Binder designs against an rRNA methyltransferase F PUA-like domain protein, one round of substitutions at a time

The target is the rRNA small subunit methyltransferase F RNA-binding PUA-like domain-containing protein from a Deltaproteobacteria bacterium.

Target sequence: MLDYFYDRFGVPAEIFEDFEIFERNKGIWLIRYSRWLAVLERLPVESAGLMILRRLTRGVKPTTIALQLFGKWINKNVVFLTEDELFNLIQKKSVKISSEKSREASRGYVAVMVEEYVVGCAFYKDRQLLSQLPKSFSTVKLDGFSLATPRD

Starting binder sequence: GTVNVLGFEVPEPLGPMIEIDLIYVFGQLAILLMQDPKTPEEKEEFNEAIDKLIKLIEKYIKKYKDDPEIVKLLKQIIDVLEEMKN

In silico complex, binder last:
């Protein structure tokens, strides 16, 4: 599973060494103890977890949070958009990209960047991106901000 | 209405560009909340990451200056980030 990020995006395997990894609810999660949540009196939890991959019927899909987390190590299957192109991707759920950008990405999930940061995930095919961006924060909580709730 | 994200009350619905920018901010905050720096070097790197996120948030405060609810939220996030520095 972690080979996926190396194979698809070039993320070094060393990045994962400091996290515990587990599978739950058709997802692969990173988890780590977080004292900040209790200290800041935000949530009564001892740990935080982020889903980084979803299992599909055939293969896996990276989450937007995972691509953001690994953004500075991603070196392939990246598509750069202007803000106008990002707006169209969000509104129309797809956008055409220039032929120069299509040479840099192969069919499949890609990291979408605007300026210097990863915005999220899209599916690339035939010089088009299909949005995989979250529709709302409630969706993001399931994909990237969902905390592992300790059993009481 | 609002939705709770990492203990913050976030207005909804949001415009799509604001929502994307905030998802990135909260993603970076979640990453920082998962860290437990122990050595002086780790603490320095942690504080630098916090400062970088604060600078990004200040850029967004200017970008969204005409939306007082968003500016208030972004300032609250900065306050929490400052409390996390060692």
């Amino acid at each position: 599973m972690l080979d996926y990020f190396y194979d698809r995006f070039g993320v070094p395997a060393e990045i994962f060494e400091d996290f515990e990894i587990f599978e739950r609810n058709k997802g692969i999660w990173l988890i780590r103890y977080s004292r900040w949540l209790a200290v800041l009196e935000r949530l009564p939890v001892e740990s935080a977890g982020l889903m980084i991959l979803r299992r599909l019927t055939r293969g896996v899909k990276p989450t937007t949070i995972a691509l953001q987390l690994f953004g500075k190590w991603i070196n392939k299957n990246v598509v750069f958009l202007t803000e106008d192109e990002l707006f169209n991707l969000i509104q129309k759920k797809s956008v055409k990209i220039s032929s120069e950008k299509s040479r840099e990405a192969s069919r499949g999930y890609v990291a979408v960047m605007v300026e210097e940061y990863v915005v999220g995930c899209a599916f690339y095919k035939d010089r088009q991106l299909l949005s995989q961006l979250p529709k709302s924060f409630s969706t993001v909580k399931l994909d990237g901000f969902s905390l592992a709730t300790p059993r009481d | 209405g609002t939705v709770n994200v990492l203990g913050f009350e976030v207005p909804e619905p949001l415009g799509p560009m604001i929502e994307i920018d905030l998802i990135y901010v909260f993603g970076q905050l979640a990453i920082l909340l998962m860290q437990d720096p122990k050595t002086p070097e780790e603490k320095e790197e942690f504080n630098e990451a916090i400062d970088k996120l604060i600078k990004l948030i200040e850029k967004y405060i200017k970008k969204y200056k005409d939306d007082p609810e968003i500016v208030k939220l972004l300032k609250q996030i900065i306050d929490v980030l400052e409390e996390m520095k060692n």

Every structure and every outcome below is computed, not measured, so real binding could turn out differently from what the models predict.

The first design carried A30K. Position 30 is in the binder's first helix, where the alanine rested against the target's F145. Our calculations indicated that A30K disfavored complex formation with the target, by a plain margin. The lysine variant was not placed with any confidence, so there are no new contacts to read and the cause stays open. The starting binder remained the working design.

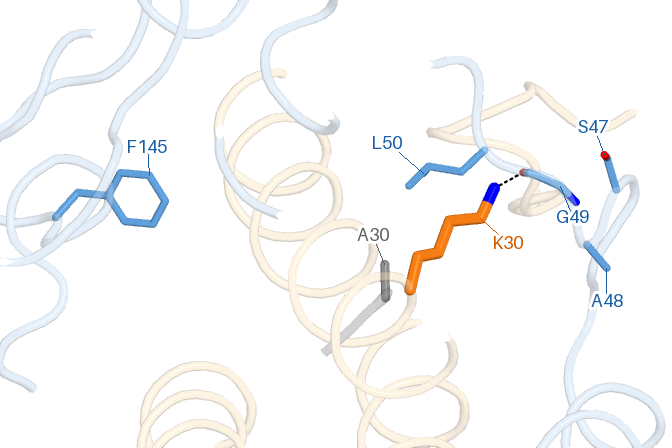
Close-up of A30K, with target residues S47, A48, G49, L50 and F145 in blue, the old side chain in gray and the new one in orange. In every panel, a dashed line is a polar contact in that particular model; the text follows the consensus of the predictions, so the two can differ.

Next came I20H+G27N+M34N, all in the first helix. I20 touched the target's I90 and L133, G27 was only loosely near I65, Q68 and F145, and M34 lay against F19, I31, R32, A48 and L50, with its backbone hydrogen-bonded to R32. Set against the working design, this trio was predicted to outperform it by a large margin, and it became the new working design. H20 kept I90 but lost L133. N27 now contacted I65, and N34 used its side chain to hydrogen-bond the backbone of R32 while still touching L50. A likely contribution is that asparagine offers polar groups that methionine and glycine side chains lack, but the three changes can't be separated.

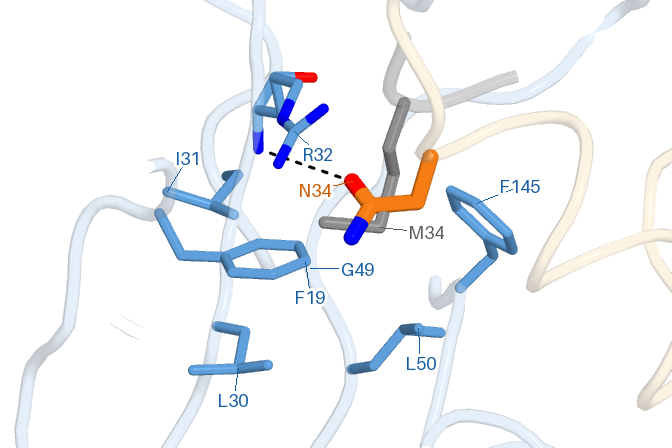
Close-up of M34N, with target residues F19, L30, I31, R32, G49, L50 and F145.

The following design combined L6W+F26V+A30K. L6, in a loop near the start of the chain, touched the target's V45 and F145. F26 touched F137, and A30 touched F145. What was modeled here appeared to impair binding to the target severely, so the working design stayed put. K30 did find partners, contacting V45, A48, L50 and I65 and hydrogen-bonding the backbones of S47 and G49 through its side chain. W6 moved to F137, though, V26 had only a loose brush with V45, and the whole binder shifted. Valine is smaller than phenylalanine and has no ring, which may have hurt, but no single change can be blamed.

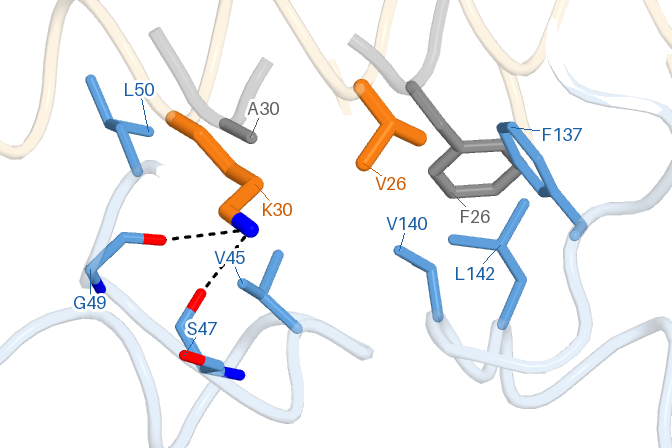
Close-up of A30K and F26V, with target residues V45, S47, G49, L50, F137, V140 and L142.

Then a single substitution, Q28N. Q28 is in the first helix and hydrogen-bonded the target's Q68. Our calculations indicated that Q28N strongly disfavored complex formation with the target, and it was not carried forward. The variant had no reliable placement, so its contacts can't be described. Asparagine has the same amide group on a shorter side chain, so my inference is that reach matters here.

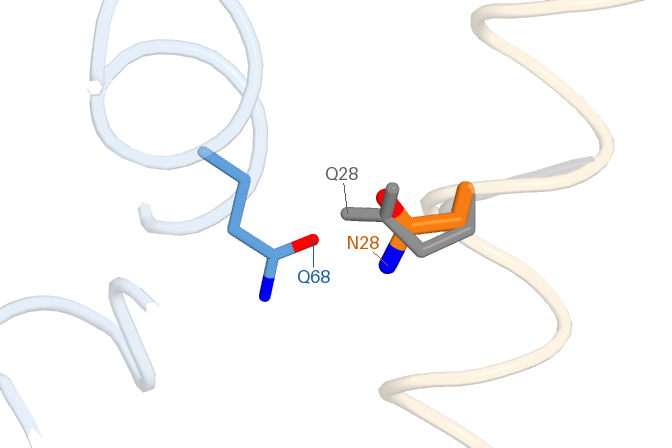
Close-up of Q28N laid onto the earlier design's pose, with target residue Q68.

A30G was also tested alone, again starting from an alanine resting on the target's F145. Against the working design, A30G was predicted to underperform by a wide margin, and the alanine stayed. G30 made no lasting contact with the target. Elsewhere the backbone of N34 gained a hydrogen bond to R32 and M84 gained contact with W36, while K52 lost Y117. Glycine has no side chain to offer F145, and it also tends to loosen helices; either could be involved.

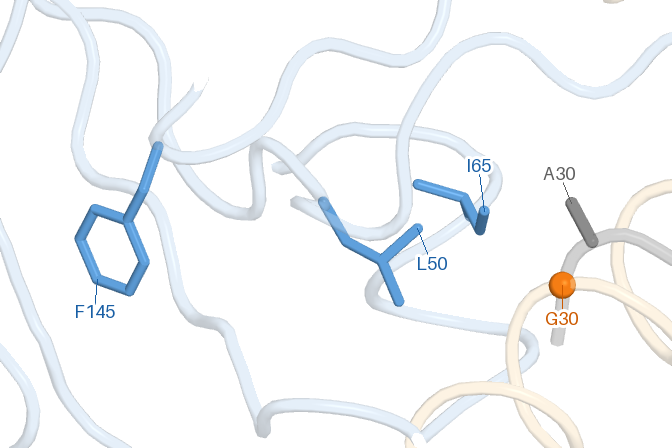
Close-up of A30G, with target residues L50, I65 and F145.

P37I+E83K+N86Y moved to the edge of the interface. P37, in the loop after the first helix, and N86, at the chain's end, were each only loosely near the target's R35. E83, in the third helix, formed a salt bridge with R42. What was modeled in this case appeared to impair binding to the target, plainly though not drastically, so the set was dropped. Y86 now lay against W36, while I37 and K83 came only loosely near that same residue. The side chain of N34 also lost its bond to the backbone of R32. One plausible cost is that K83 has the same charge as R42 and can't form the old salt bridge.

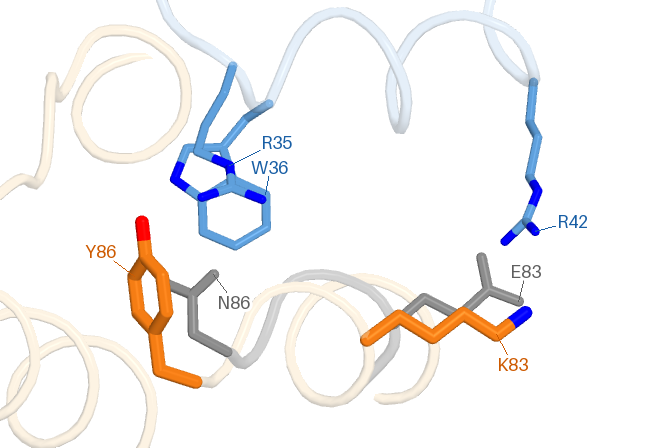
Close-up of E83K and N86Y, with target residues R35, W36 and R42.

A30K then came up once more, by itself, this time in a working design that already had H20, N27 and N34. The alanine still touched the target's F145. Our calculations indicated that A30K favored complex formation with the target, by a plain margin, so K30 was carried forward. The lysine lay against L50 and I65, V5 and F26 each picked up V140, and L14 picked up F137. The side chain of E19 lost its hydrogen bond to the backbone of F137. Lysine's long hydrocarbon stretch can cover nonpolar residues that alanine is too short to reach, which probably helps. The contacts don't explain why the same change fared differently in the starting binder.

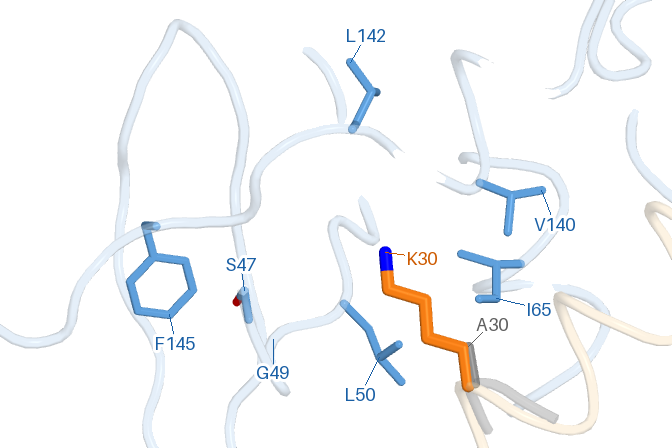
Close-up of A30K, with target residues S47, G49, L50, I65, V140, L142 and F145.

V5K+H20I+E69D+E83K followed. V5, in the first strand, touched the target's F137 and V140, and H20 touched I90. E69 and E83, both in the third helix, had no steady contact. Compared with the working design, the set was predicted to underperform badly, and none of it was kept. I20 gained V119 and L133 alongside I90, but K5 touched nothing steadily, V10 lost F137 and the binder shifted. Putting a charged lysine where valine had met nonpolar side chains is a reasonable suspect, though the other changes came with it.

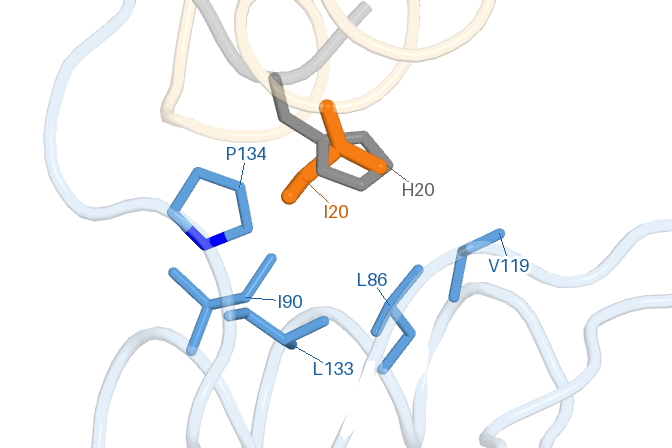
Close-up of H20I, with target residues L86, I90, V119, L133 and P134.

Three first-helix residues changed in Y24F+F26A+K30E. Y24 touched the target's Q68 and Y117, F26 touched F137 and V140, and K30 touched L50 and I65. What was modeled here appeared to impair binding to the target severely, so the working design was unchanged. F24 swung to K141 and F145, A26 had no steady partner, and E30 kept only L50. Alanine is far smaller than phenylalanine, and glutamate is shorter than lysine with the opposite charge, so both probably cost something. The set doesn't say how much each did.

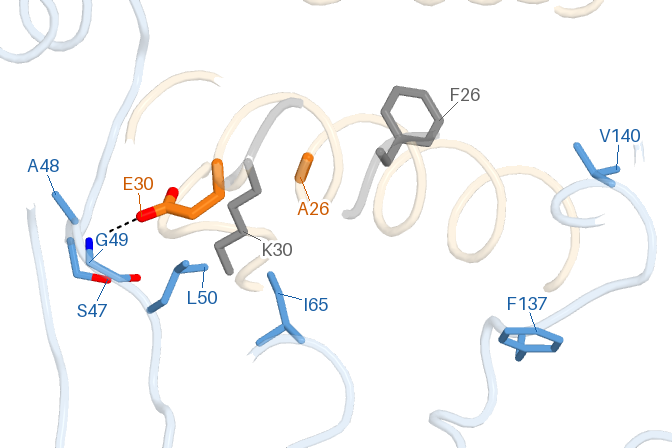
Close-up of K30E and F26A, with target residues S47, A48, G49, L50, I65, F137 and V140.

L6G+N27G+E58K+N86Q came next. L6 was only loosely near the target's V140. N27 touched I65 and hydrogen-bonded Q68, E58 in the second helix touched nothing, and N86 hydrogen-bonded R35. Our calculations indicated that the set strongly disfavored complex formation with the target, and it was set aside. The complex was not placed reliably, so there are no new contacts to compare. G27 has no side chain with which to replace the asparagine's contacts, which may be part of the story.

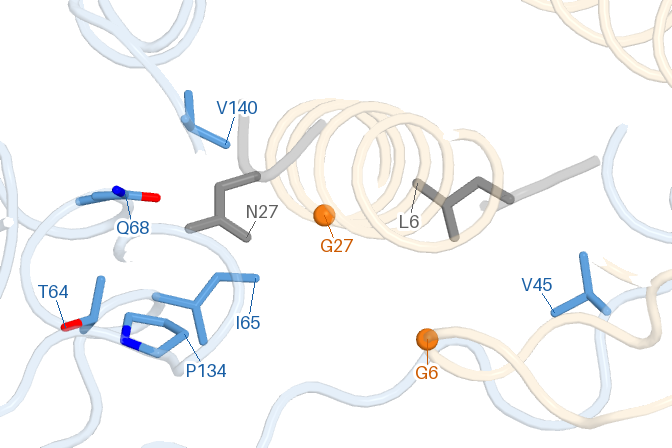
Close-up of N27G and L6G, with target residues V45, T64, I65, Q68, P134 and V140.

H20I+K30A+E58K put the older residues back at positions 20 and 30. H20 touched the target's I90, K30 touched L50 and I65, and E58 touched nothing. Against the working design, this set was predicted to underperform by a wide margin, so H20 and K30 stayed. I20 still met I90, A30 went back to F145, and K58 remained free of the target. V5 and F26 both lost V140, and M17 lost I90. Losing the lysine's length fits the result, but the reversal at position 20 was made at the same time.

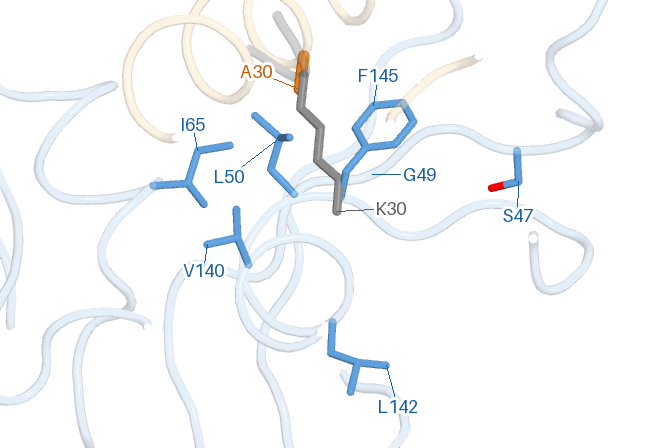
Close-up of K30A, with target residues S47, G49, L50, I65, V140, L142 and F145.

Larger or differently shaped nonpolar residues featured in G7F+M17F+H20L+F26I. G7, in a loop, touched nothing. M17 touched the target's F87 and I90, H20 touched I90, and F26 touched F137 and V140. What was modeled in this case appeared to impair binding to the target severely, and the set was not adopted. F17 kept its partners and added Q91, L20 added P134, and I26 switched to F145. F7 still touched nothing. The binder shifted, with V5 losing F137 and V140 and V10 losing F137. Good local contacts evidently didn't make up for that, and the contacts don't single out a culprit.

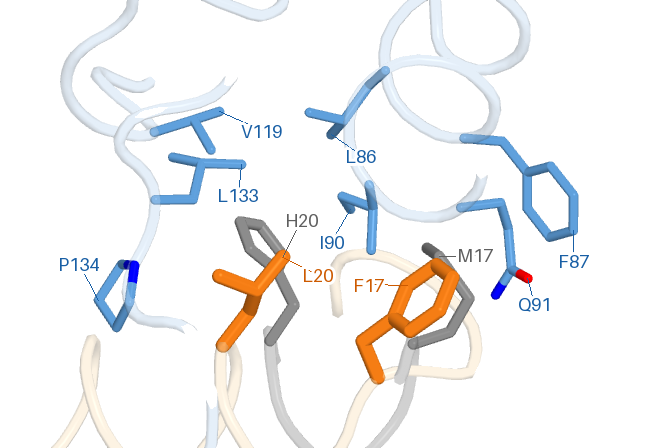
Close-up of M17F and H20L, with target residues L86, F87, I90, Q91, V119, L133 and P134.

L6F+M17K+N27G+N34M was the next set. L6 was loosely near the target's V140, M17 touched F87 and I90, N27 touched I65 and hydrogen-bonded Q68, and N34 touched L50. Our calculations indicated that it strongly disfavored complex formation with the target, so the working design held. M34 met F19, I31, W36, G49, L50 and L69, and its backbone bonded R32. F6 reached I65, but K17 had no steady contact, G27 was only loosely near I65, and the binder shifted. A charged lysine is a poor match for nonpolar F87 and I90, which may have outweighed the methionine's gains.

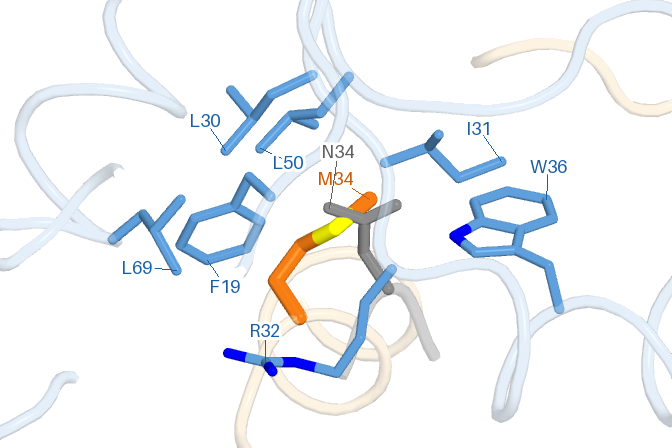
Close-up of N34M, with target residues F19, L30, I31, R32, W36, L50 and L69.

K30I+L32A+K52E mixed two first-helix changes with one in the second helix. K30 touched the target's L50 and I65, L32 touched nothing, and K52 was loosely near E116. Measured against the working design, the set was predicted to underperform by a wide margin, and K30 was retained. I30 kept I65 but lost L50, A32 came loosely near W36, and E52 had no steady contact. V5 and F26 lost V140, and L22 lost F137. Isoleucine is shorter than lysine and uncharged, and E52 would repel E116 rather than attract it. Either may have contributed.

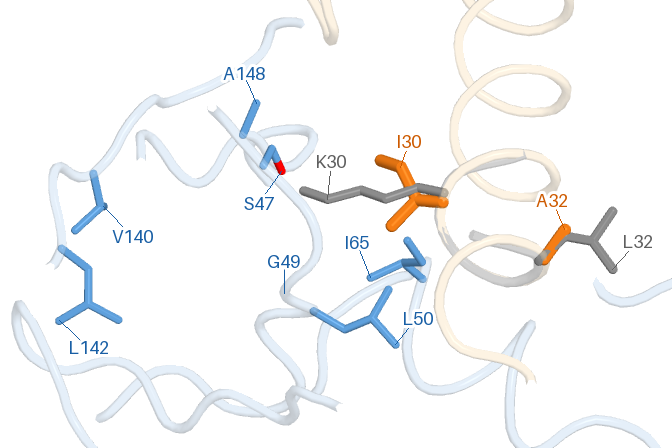
Close-up of K30I and L32A, with target residues S47, G49, L50, I65, V140, L142 and A148.

I18Q was a lone change in the first helix, at a residue with no steady target contact. What was modeled appeared to leave binding to the target essentially unaffected, and the working design kept I18. Q18 touched nothing either, which fits a position facing away from the interface.

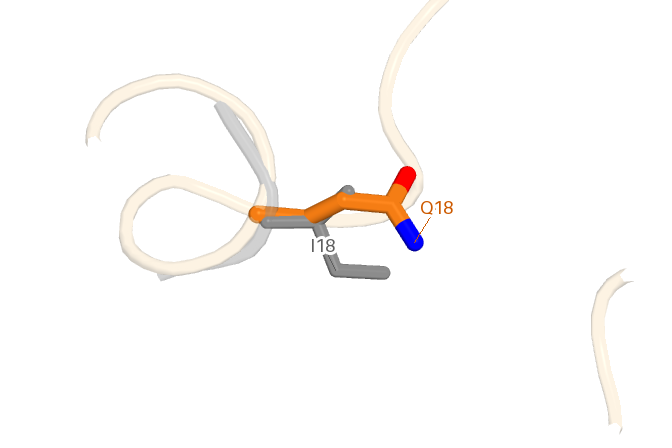
Close-up of I18Q, with no target residue close enough to be drawn.

With F26S+E45Q+K52R+E83N, F26 touched the target's F137 and V140. E45 and K52, in the second helix, were loosely near K72 and E116, and E83 touched nothing. Our calculations indicated that the set disfavored complex formation with the target, by a plain margin, so it went no further. S26 was only loosely near V140, Q45 and R52 had no steady contact, and N83 came loosely near W36. V5 lost V140 and V10 lost F137. Serine is small and polar, a weak stand-in for phenylalanine against nonpolar neighbors, though three other changes were present.

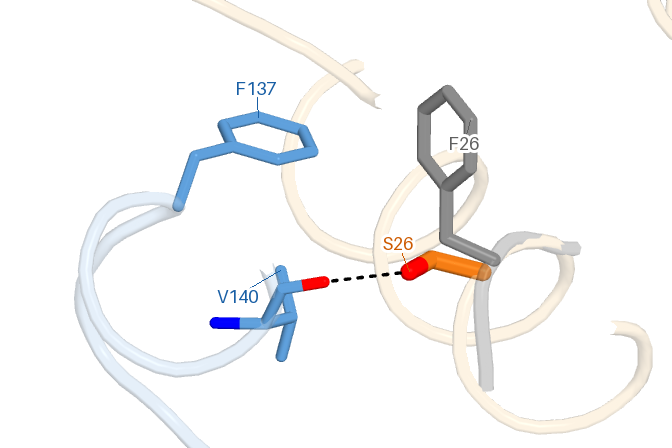
Close-up of F26S, with target residues F137 and V140.

G15D changed a loop residue just before the first helix, one with no steady target contact. Against the working design, G15D was predicted to match it, and G15 was left in place. D15 touched nothing, and the only change noted was D36 losing Y33. An added charge that meets no target residue would be expected to matter little.

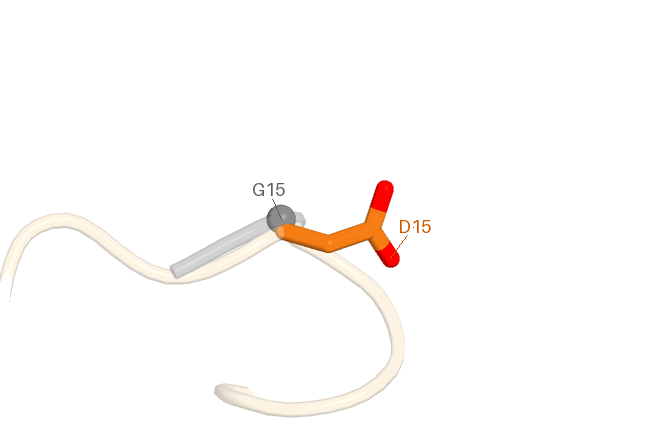
Close-up of G15D, with no target residue close enough to be drawn.

M17K+L22S+L33F+N86G struck several contacts at once. M17 touched the target's F87 and I90, L22 touched F137, the backbone of L33 bonded S34, and N86 hydrogen-bonded R35. What was modeled here appeared to impair binding to the target severely, and the working design was untouched. No reliable placement came out, so the new contacts are unknown. Replacing nonpolar M17 and L22 with charged and polar residues probably didn't help.

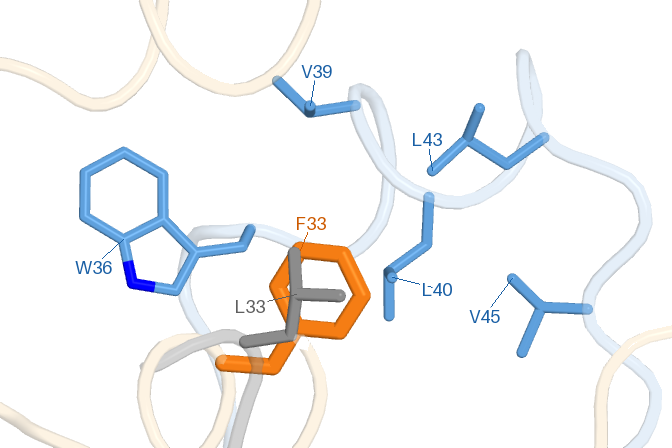
Close-up of L33F, with target residues W36, V39, L40, L43 and V45.

I18Q+D66N+E83K+N86Q changed one first-helix residue, a loop residue, a third-helix residue and the chain's end. I18, D66 and E83 had no steady target contact, while N86 hydrogen-bonded the target's R35. Our calculations indicated that the set favored complex formation with the target, by a plain margin, and it became the working design. Q86 kept the bond to R35 and the other three still touched nothing. Elsewhere the backbones of L6 and L147 bonded each other and F8 gained L147 and A148, while E19 lost F137 and K30 lost I65. The direct contacts don't explain the gain. I18Q had been neutral alone, so credit belongs to the set.

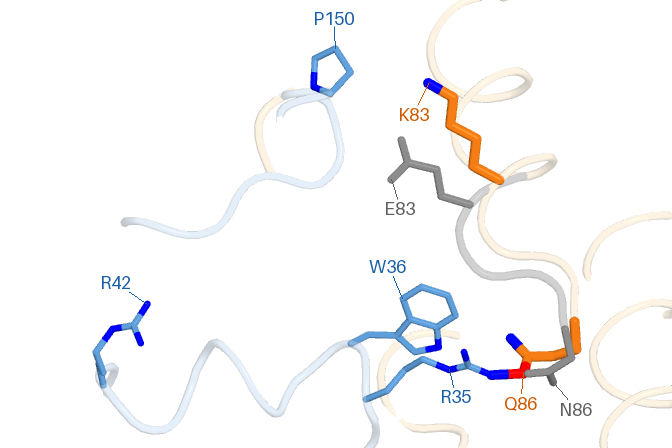
Close-up of N86Q and E83K, with target residues R35, W36, R42 and P150.

That last set gave the best design overall, predicted to be far better than the starting binder. It carries I18Q, I20H, G27N, A30K, M34N, D66N, E83K and N86Q.

Final binder sequence: GTVNVLGFEVPEPLGPMQEHDLIYVFNQLKILLNQDPKTPEEKEEFNEAIDKLIKLIEKYIKKYKNDPEIVKLLKQIIDVLEKMKQ

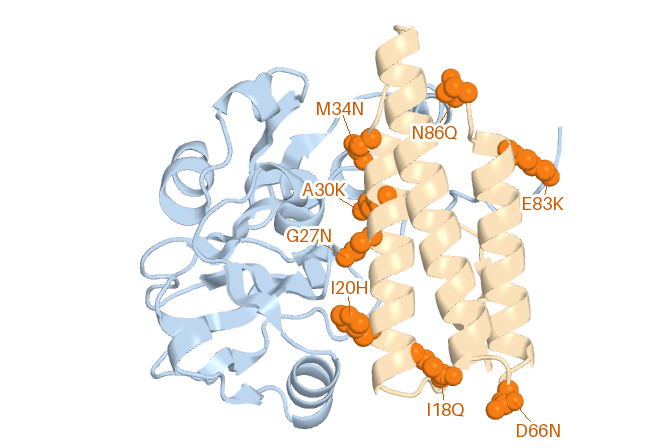
The whole final complex, with the target in pale blue, the binder in pale orange and the side chains that differ from the start shown as orange spheres.

So what does this target want from a binder? The predictions favor a first helix that does most of the work, mixing nonpolar contacts with a few well-placed polar groups. Position 30 is the best tested. In the final model K30 touches the target's A48, L50 and V140, and its side chain bonds the backbones of S47, G49 and T139. A long, positively charged residue is favored there once H20, N27 and N34 are present. Glycine did badly alone, and alanine, glutamate and isoleucine did badly in sets.

Keep Q28 for the target's Q68, since even the slightly shorter asparagine was predicted to be much worse. Asparagine is favored at 27, near I65 and Q68, and at 34, where it bonds the backbones of R32 and A48. Histidine at 20 sits against I90, and both isoleucine and leucine there appeared only in losing sets. The evidence for all three comes from combined changes, so hold it more loosely.

Nonpolar side chains look right at 5, 17 and 22, facing F137 or the F87 and I90 pair, and a large aromatic looks right at 26, against F137 and V140. Avoid charged or small polar replacements at these spots, with the caveat that every such test was part of a set. At 86, a side chain that can hydrogen-bond R35 seems useful. Positions 15 and 18 look tolerant, as single changes there made little predicted difference. Finally, don't judge a substitution by its own new contacts alone: several found good partners in designs that were still predicted to bind worse overall.